# Editing a minibinder against an Enterococcus YdhG-like protein

The target is a YdhG-like domain-containing protein from Enterococcus, possibly represented here by a single domain. The binder is a 79-residue helical miniprotein.

Target sequence: MAKKTPPIDTQAYIDQAAPEAQALLSQLAVLLRKMQPTEEKIKWGQPFFFYKERRASIAAYKEHVSVSFSEDLTPEETNQAKNLGYATGQKRVNIRFDQSIPDELLEEMIKKK

Starting binder: HESKSEKIKRMKKILKKLYEEYREKIKRKLKGEEAKELLEDLEELKSVLMQAIEDMVRDDDSDEEIMEKLMEPLKELGV

Computed backbone of the complex, before any changes:
């Protein structure tokens, strides 16, 4: 196999991701850019979106995509995600490949920062 | 056979050891503000990688795949 080339930007990261993840990653990138980040770059091998006092990141795994934040989800945010059918973990919402992104939930999580 | 919970614990132990090694390298090689910034980056990276371990083990990634995920960004620290 050819050696890995680290992605230079978000589109390169998406293009290198498994086909199953690419639509979700693209939709997440559109949403996060809509929220007007001050900087977007690859950090730790994955896309980061910086806002004035917050940051968000996206990452693809074998069977899901994560959206991670700089702070823990509130109990209300955690309950909302679970009621909508999304798994959560520390600072993150996980989206299976057969799910759509939870646009309103993610927008509210970014705005509250 | 190792459970997912046991594998997460084992992989997190490896990460903690790597974290301490890199923390000591930074403290030896750098001083002042440069060291402070890189130590803060290392703390953030540790959190990101702890999350990755959980998600990768849940998705049945191999030890080798997980180790690659851990080591690649640590090399970016440049120490």
């Amino acid at each position: 196999m050819a050696k890995k080339t680290p992605p230079i930007d978000t589109q390169a990261y998406i293009d290198q991701a498994a086909p199953e993840a690419q639509a979700l990653l693209s939709q997440l990138a559109v949403l996060l850019r809509k929220m007007q980040p001050t900087e977007e770059k690859i950090k730790w091998g994955q896309p980061f979106f910086f806002y004035k006092e917050r940051r968000a990141s996206i990452a693809a795994y074998k069977e899901h995509v994560s959206v991670s934040f700089s702070e823990d989800l509130t109990p209300e945010e955690t309950n909302q995600a679970k009621n909508l059918g999304y798994a959560t973990g520390q600072k993150r919402v996980n989206i299976r490949f057969d799910q759509s992104i939870p646009d309103e939930l993610l927008e509210e999580m970014i705005k509250k920062k | 056979h190792e459970s997912k919970s046991e594998k997460i614990k084992r992989m997190k132990k490896i990460l903690k050891k790597l974290y301490e090694e890199y923390r000591e390298k930074i403290k030896r090689k750098l001083k002042g503000e440069e060291a402070k910034e890189l130590l803060e980056d290392l703390e953030e990276l540790k959190s990101v990688l702890m999350q990755a371990i959980e998600d990768m083990v849940r998705d049945d990634d191999s030890d080798e795949e997980i180790m690659e995920k851990l080591m690649e960004p640590l090399k970016e620290l440049g120490v």

The site spans target strands bearing Lys43, Arg55, His64, Ser66, Arg92 and Asn94, and loops bearing Trp44, Tyr61, Lys62 and Lys91. The binder meets it with helix 2, helix 3 and the loop between them. All structures and binding changes here are computed predictions, with no laboratory measurement. Each round edits the working design, the best binder so far, and is compared with it.

## The binder's faces toward Trp44 and Lys62

Round 1 puts valine in place of Glu44 in helix 2 and glutamine in place of Glu68 in helix 3, and is expected to hurt greatly. Glu44 forms salt bridges with target Lys43 and Arg55, whereas valine lies against Phe48 and Ser70 in a shifted pose. Position 68 makes no lasting contact either way, so the lost charge pairing is the more visible explanation.

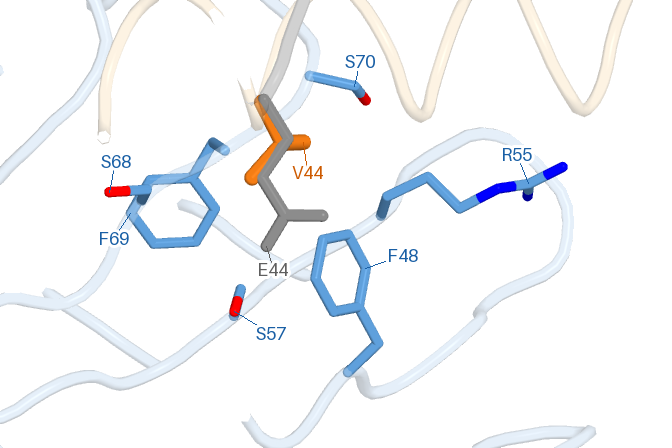
Valine (orange) in place of Glu44 (gray), with the old binder overlaid on the new pose, near target Phe48, Arg55 and Ser70 (blue). Here and below, any dashes link polar atoms that lie close in one sampled model; a bond that most other predictions lack is treated as absent in the text.

Round 2 tries isoleucine in place of Leu45 and phenylalanine in place of loop residue Asp61. The pair is expected to hurt severely, and no reliable pose emerges. Leu45 ordinarily rests on target Trp44 and Asp61 pairs with target Lys62, but which change matters is unresolved.

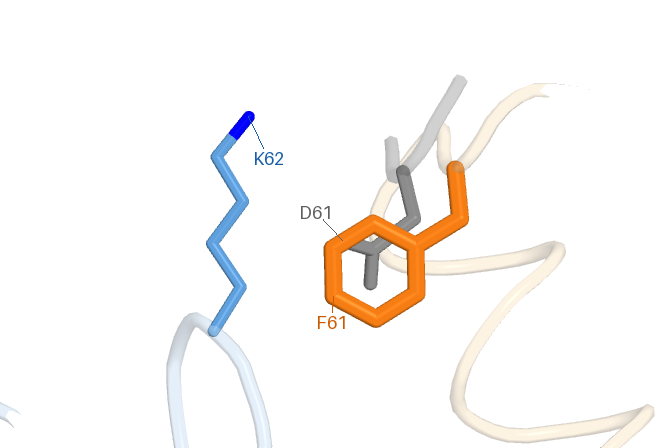
Phenylalanine in place of Asp61, beside target Lys62.

In round 3, histidine in place of Val48 and aspartate in place of Glu54 are expected to hurt. Histidine keeps the contact with target Trp44 and adds a hydrogen bond to Gln46. Aspartate, however, loses the salt bridge to target Arg92, probably because it is too short.

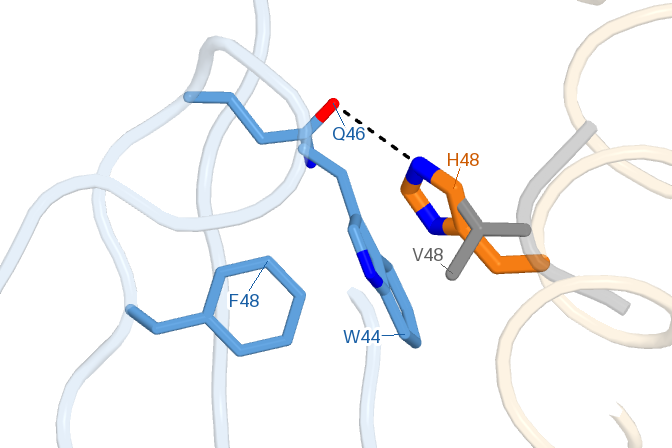
Histidine in place of Val48, near target Trp44, Gln46 and Phe48.

Round 4 has aspartate in place of Glu68 and isoleucine in place of Leu77, with little expected effect. Position 68 stays off the target. Isoleucine gives up leucine's contact with target Trp44, suggesting that this helix 3 contact is dispensable.

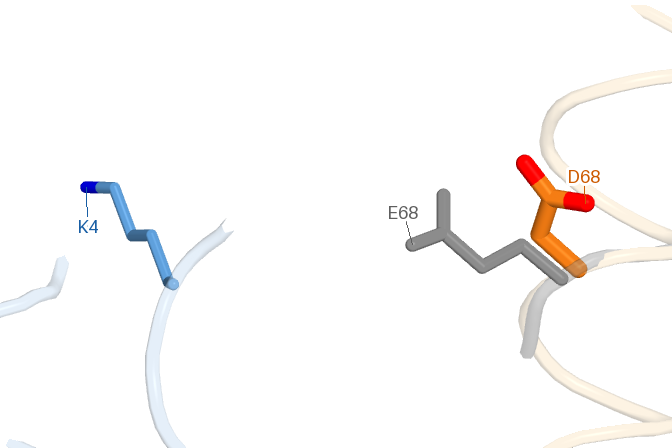
Aspartate in place of Glu68, with target Lys4.

Glutamine in place of Glu68 returns in round 5, alongside tyrosine in place of Lys69, and is expected to hurt substantially. Lysine only grazes target Trp44 and Gln46, while tyrosine hydrogen-bonds to Gln46. Binder Asp41 loses target Trp44 and binder Gln51 loses Ser68, but these changes do not clearly explain so large a penalty.

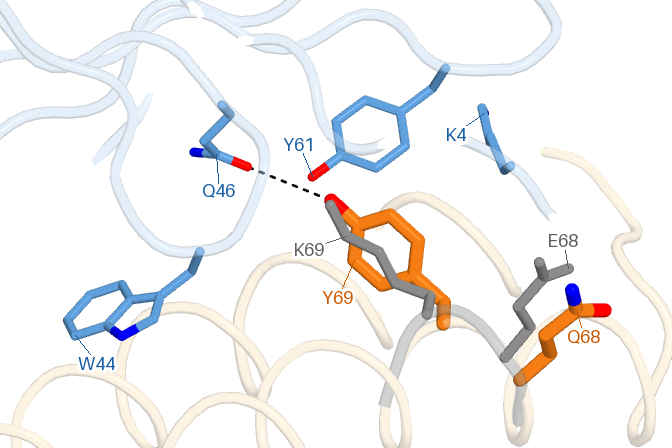
Tyrosine in place of Lys69 and glutamine in place of Glu68, with target Lys4, Trp44, Gln46 and Tyr61.

## Helix 2 along Arg92

Round 6 places aspartate in place of Val48 and arginine in place of Glu54, which is expected to hurt badly. Position 48 leaves target Trp44 for a salt bridge with Arg92, and position 54 disengages. The new bridge apparently cannot make up for a lost hydrophobic contact and a positive charge where Arg92's former partner sat.

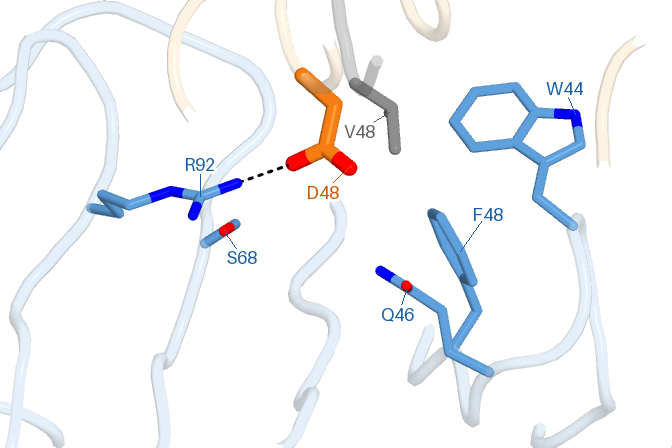
Aspartate in place of Val48, among target Trp44, Gln46, Phe48 and Arg92.

With serine in place of Val48 and leucine in place of Asp55, round 7 is expected to hurt heavily and yields no trustworthy pose. Asp55 hydrogen-bonds to target Ser66 and Asn94 and pairs with Arg92, none of which a leucine side chain can do. Serine also offers target Trp44 less nonpolar surface, so either edit could be responsible.

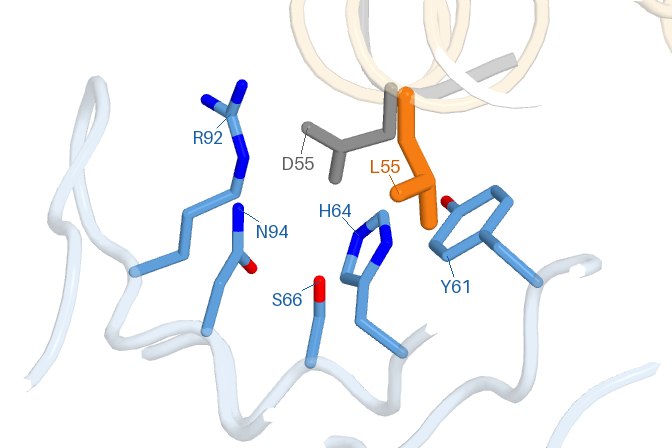
Leucine in place of Asp55, overlaid on the earlier pose, with target Tyr61, His64, Ser66, Arg92 and Asn94.

Round 8 combines arginine in place of Met56 with tyrosine in place of Glu76, and is expected to hurt markedly. Arginine still lies against target Tyr61, while position 76 moves from the fringe of Trp44 to Pro6. The damage may be indirect, since binder Glu54 loses its bridge to Arg92 and binder Asp55 its bond to Ser66.

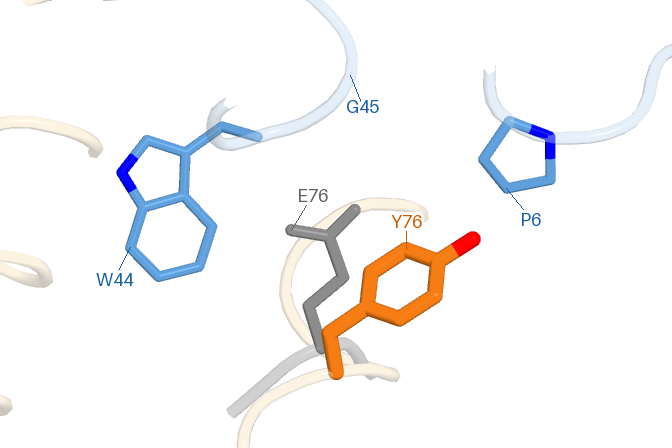
Tyrosine in place of Glu76, with target Pro6, Trp44 and Gly45.

Isoleucine in place of Glu54 and glutamine in place of Glu76, in round 9, are expected to hurt greatly. Position 76 remains peripheral, and isoleucine only brushes target Arg92. Shortening, reversing and removing the charge at 54 have now all accompanied setbacks, suggesting that glutamate's reach and charge both matter.

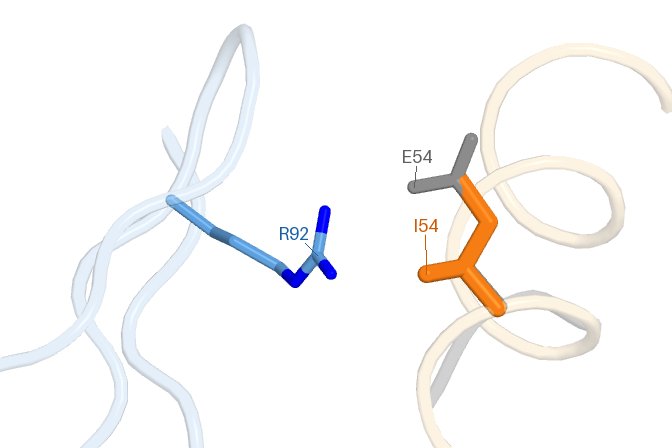
Isoleucine in place of Glu54, beside target Arg92.

## The connecting loop and neighbouring helices

Round 10 introduces tyrosine in place of Asp61 and lysine in place of Glu72, and is expected to help. Binder residue 61 trades its salt bridge with target Lys62 for close contact with target Tyr61 and Lys62, plus a hydrogen bond to the Lys62 backbone. Lys72 merely skims target Pro6, making the tyrosine the likelier contributor, though neither edit is tested alone. Both enter the working design.

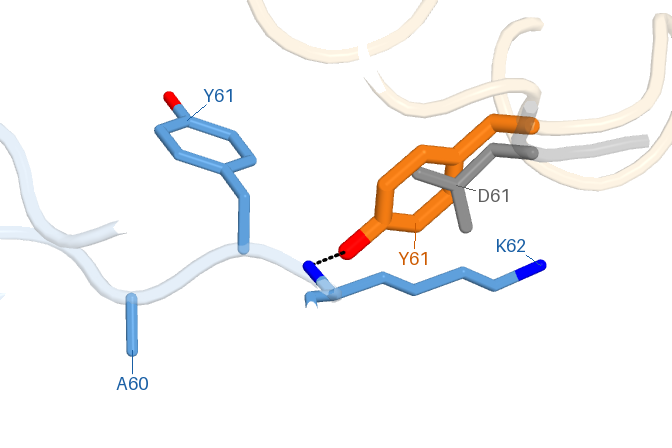
Tyrosine in place of Asp61, with target Ala60, Tyr61 and Lys62.

In round 11, tryptophan in place of Leu45 and glutamine in place of Met56 are expected to hurt considerably. Each keeps its predecessor's partner, target Trp44 and Tyr61 respectively. The contacts leave the result unexplained.

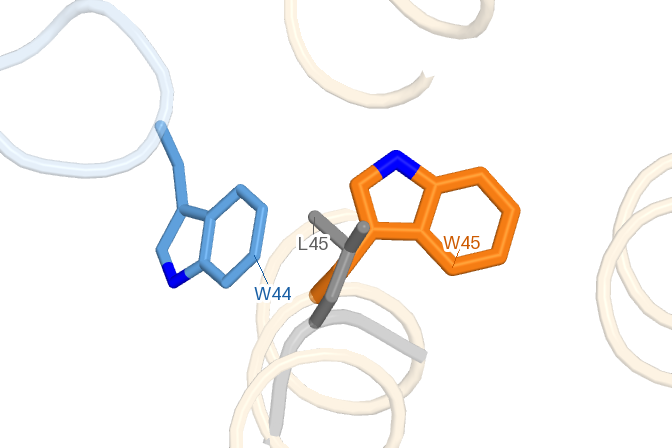
Tryptophan in place of Leu45, beside target Trp44.

Round 12, with arginine in place of Gln51 and glycine in place of Asp59, is expected to hurt. Arginine drops the hydrogen bond to target Ser68 and brings positive charge against Lys91 and Arg92. Glycine forfeits Asp59's hydrogen bonds to target His64 and the backbone of Lys62 and Glu63. Both changes are plausible liabilities.

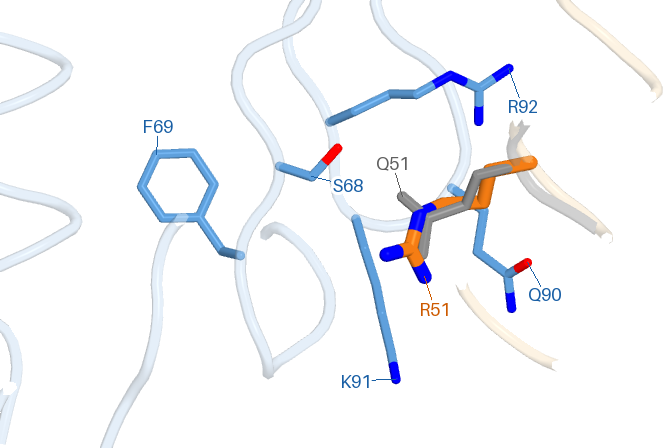
Arginine in place of Gln51, near target Ser68, Lys91 and Arg92.

Round 13 sets isoleucine in place of both Asp41 and Leu45, and is expected to hurt sharply. Both isoleucines sit against target Trp44, which Asp41 scarcely reaches, so lost contact is not the explanation. Their beta-branching may suit the helix poorly. Isoleucine at 45 is also shared with round 2, which could explain why the aromatic at 61 fares poorly there.

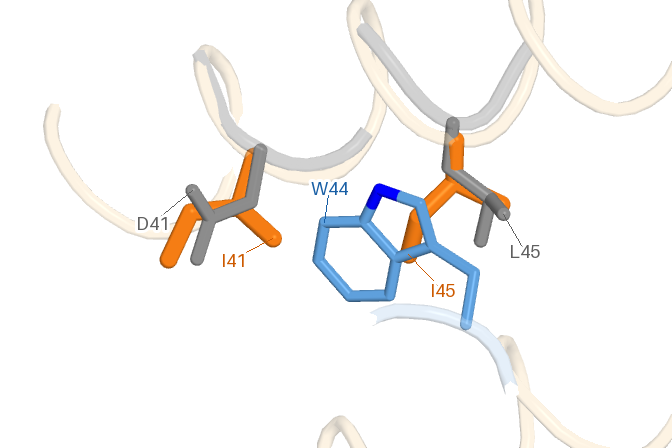
Isoleucine in place of Leu45 and of Asp41, beside target Trp44.

Tryptophan in place of Leu45 recurs in round 14 with threonine in place of Gln51, and is expected to hurt a great deal. Tryptophan again meets target Trp44, while the shorter threonine exchanges Ser68 and Arg92 for Gln90. Every replacement of Leu45 accompanies a large setback, hinting that shape matters there beyond hydrophobicity.

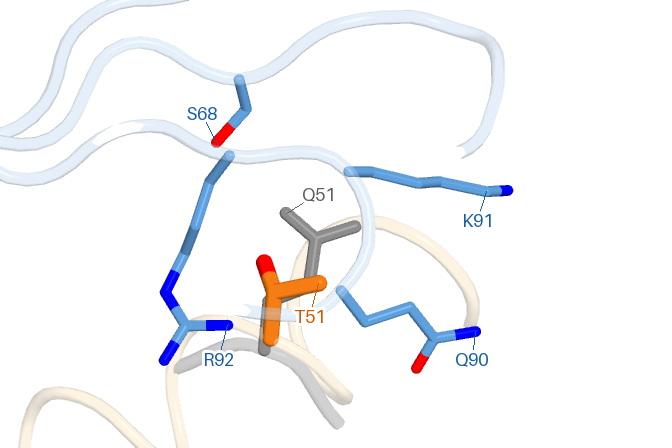
Threonine in place of Gln51, with target Ser68, Gln90, Lys91 and Arg92.

Round 15 uses arginine in place of Met50 and asparagine in place of Asp60, and is expected to make little difference. Position 50 loses only a glancing contact with target Gln90. Asparagine removes a negative charge near target Glu63, with no evident net benefit.

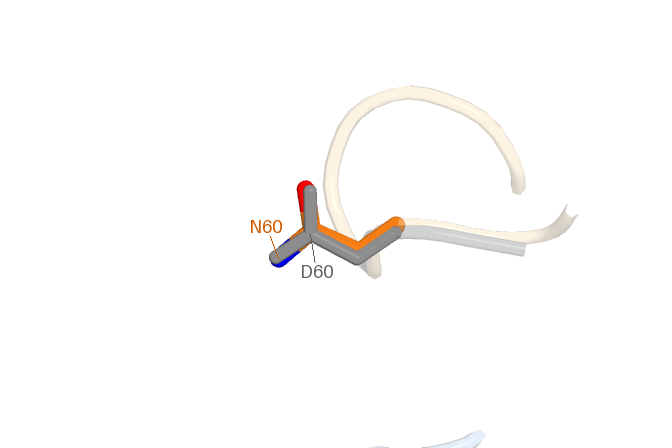
Asparagine in place of Asp60, with no target residue near enough to show.

## Helix 2 between Lys91 and His64

In round 16, glutamate in place of Gln51 and methionine in place of Arg58 are expected to help. Glutamate gives up the bond to target Ser68 but forms a salt bridge with Arg92, lies along Lys91 and hydrogen-bonds to its backbone. An acid plausibly suits this basic patch. Position 58 has no persistent contact, though removing its positive charge may contribute. The working design takes on both edits.

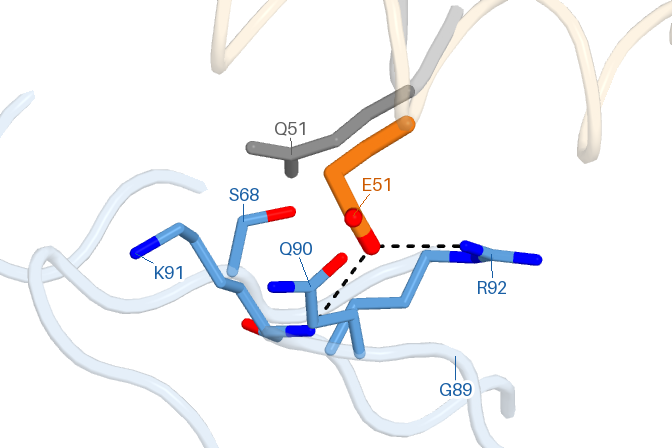
Glutamate in place of Gln51, near target Ser68, Lys91 and Arg92.

Round 17 pairs phenylalanine in place of Asp41 with threonine in place of Asp55, and is expected to hurt strongly. Phenylalanine stays at the margin of target Trp44. Threonine keeps hydrogen bonds to target His64 and Asn94 but has no salt bridge with Arg92, and binder Asp59 loses its bonds to the target backbone. The branched side chain may disturb this polar cluster.

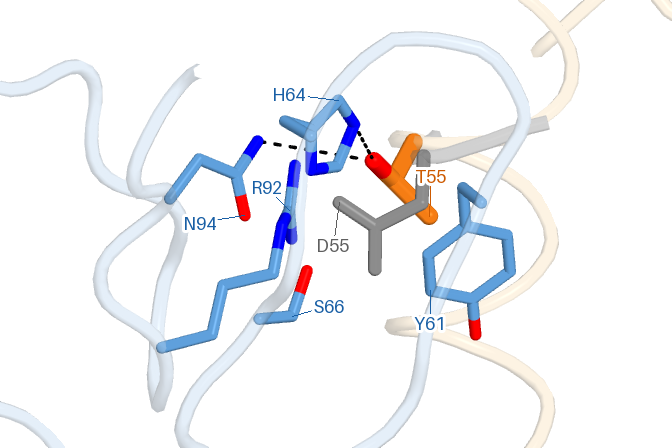
Threonine in place of Asp55, with target Tyr61, His64, Ser66, Arg92 and Asn94.

Tryptophan in place of Glu51 and leucine in place of Ala52, in round 18, are expected to hurt severely, leaving no dependable pose. The pair removes an acidic partner of target Arg92 and adds bulk where alanine just reaches target Tyr61. Crowding is a possible cause.

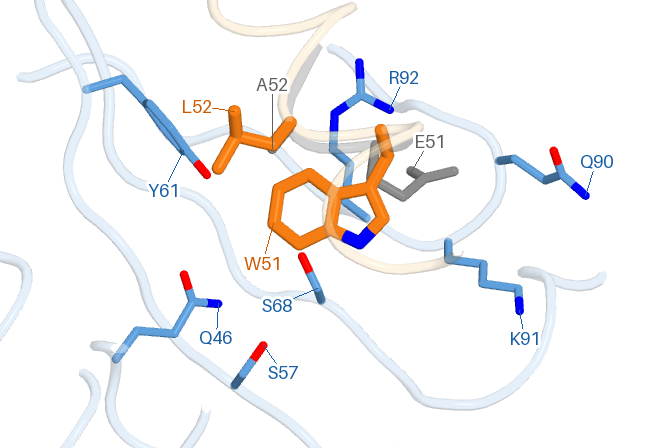
Tryptophan in place of Glu51 and leucine in place of Ala52, with target Tyr61, Ser68, Lys91 and Arg92.

Round 19 tests serine in place of Asp55 and alanine in place of Pro73, and is expected to leave binding about unchanged. Serine replaces the salt bridge with a hydrogen bond to target Arg92 and also bonds to His64 and Ser66. Alanine largely withdraws from target Trp44 as binder Glu76 moves in. Position 55 therefore seems to need a small, polar side chain without beta-branching, rather than charge itself.

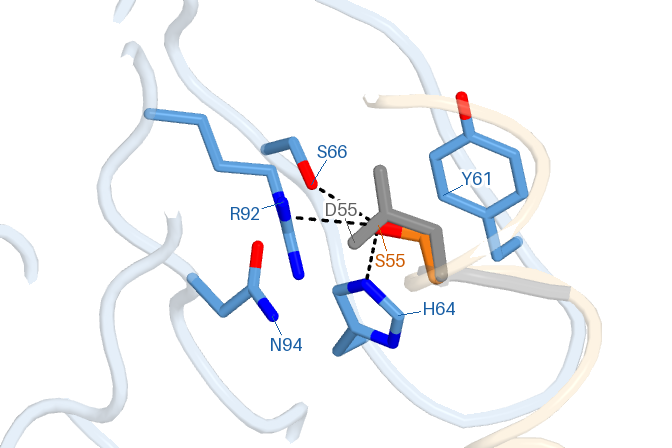
Serine in place of Asp55, with target Tyr61, His64, Ser66, Arg92 and Asn94.

## The interface as a whole

The best design comes from round 16 and carries Glu51, Met58, Tyr61 and Lys72. It is predicted to bind better than the starting binder, with a confidently modelled interface.

Final binder: HESKSEKIKRMKKILKKLYEEYREKIKRKLKGEEAKELLEDLEELKSVLMEAIEDMVMDDYSDEEIMEKLMKPLKELGV

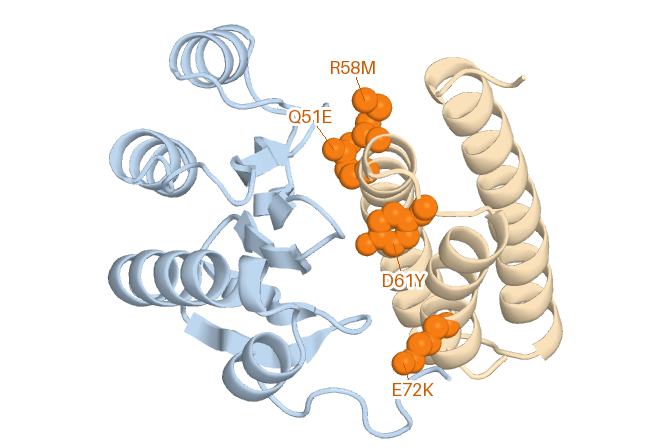
The final complex, with the target pale blue, the binder pale orange and the side chains changed from the start as orange spheres.

Because every round changes two residues, preferences at single positions are inferences. The predictions favor an acidic helix 2, with glutamate at 44 facing target Arg55 and glutamates at 51 and 54 engaging target Arg92. They favor aspartate or serine at 55 within the polar cluster around target His64, and Asp59 bonding to the adjacent target backbone.

Against target Trp44, the preferred side chains are the binder's Leu45 and Val48, while the contacts from Pro73 and Leu77 appear more expendable. Against target Tyr61, the predictions favor Met56 and a tyrosine at binder position 61 that also reaches Lys62.

They argue against positive charge at binder positions 51 and 54, added bulk at 51 and 52, polar replacements at 48 and 56, and leucine or threonine at 55. Reshaping Leu45 or making Asp41 hydrophobic also looks unfavorable, even when contact with target Trp44 survives.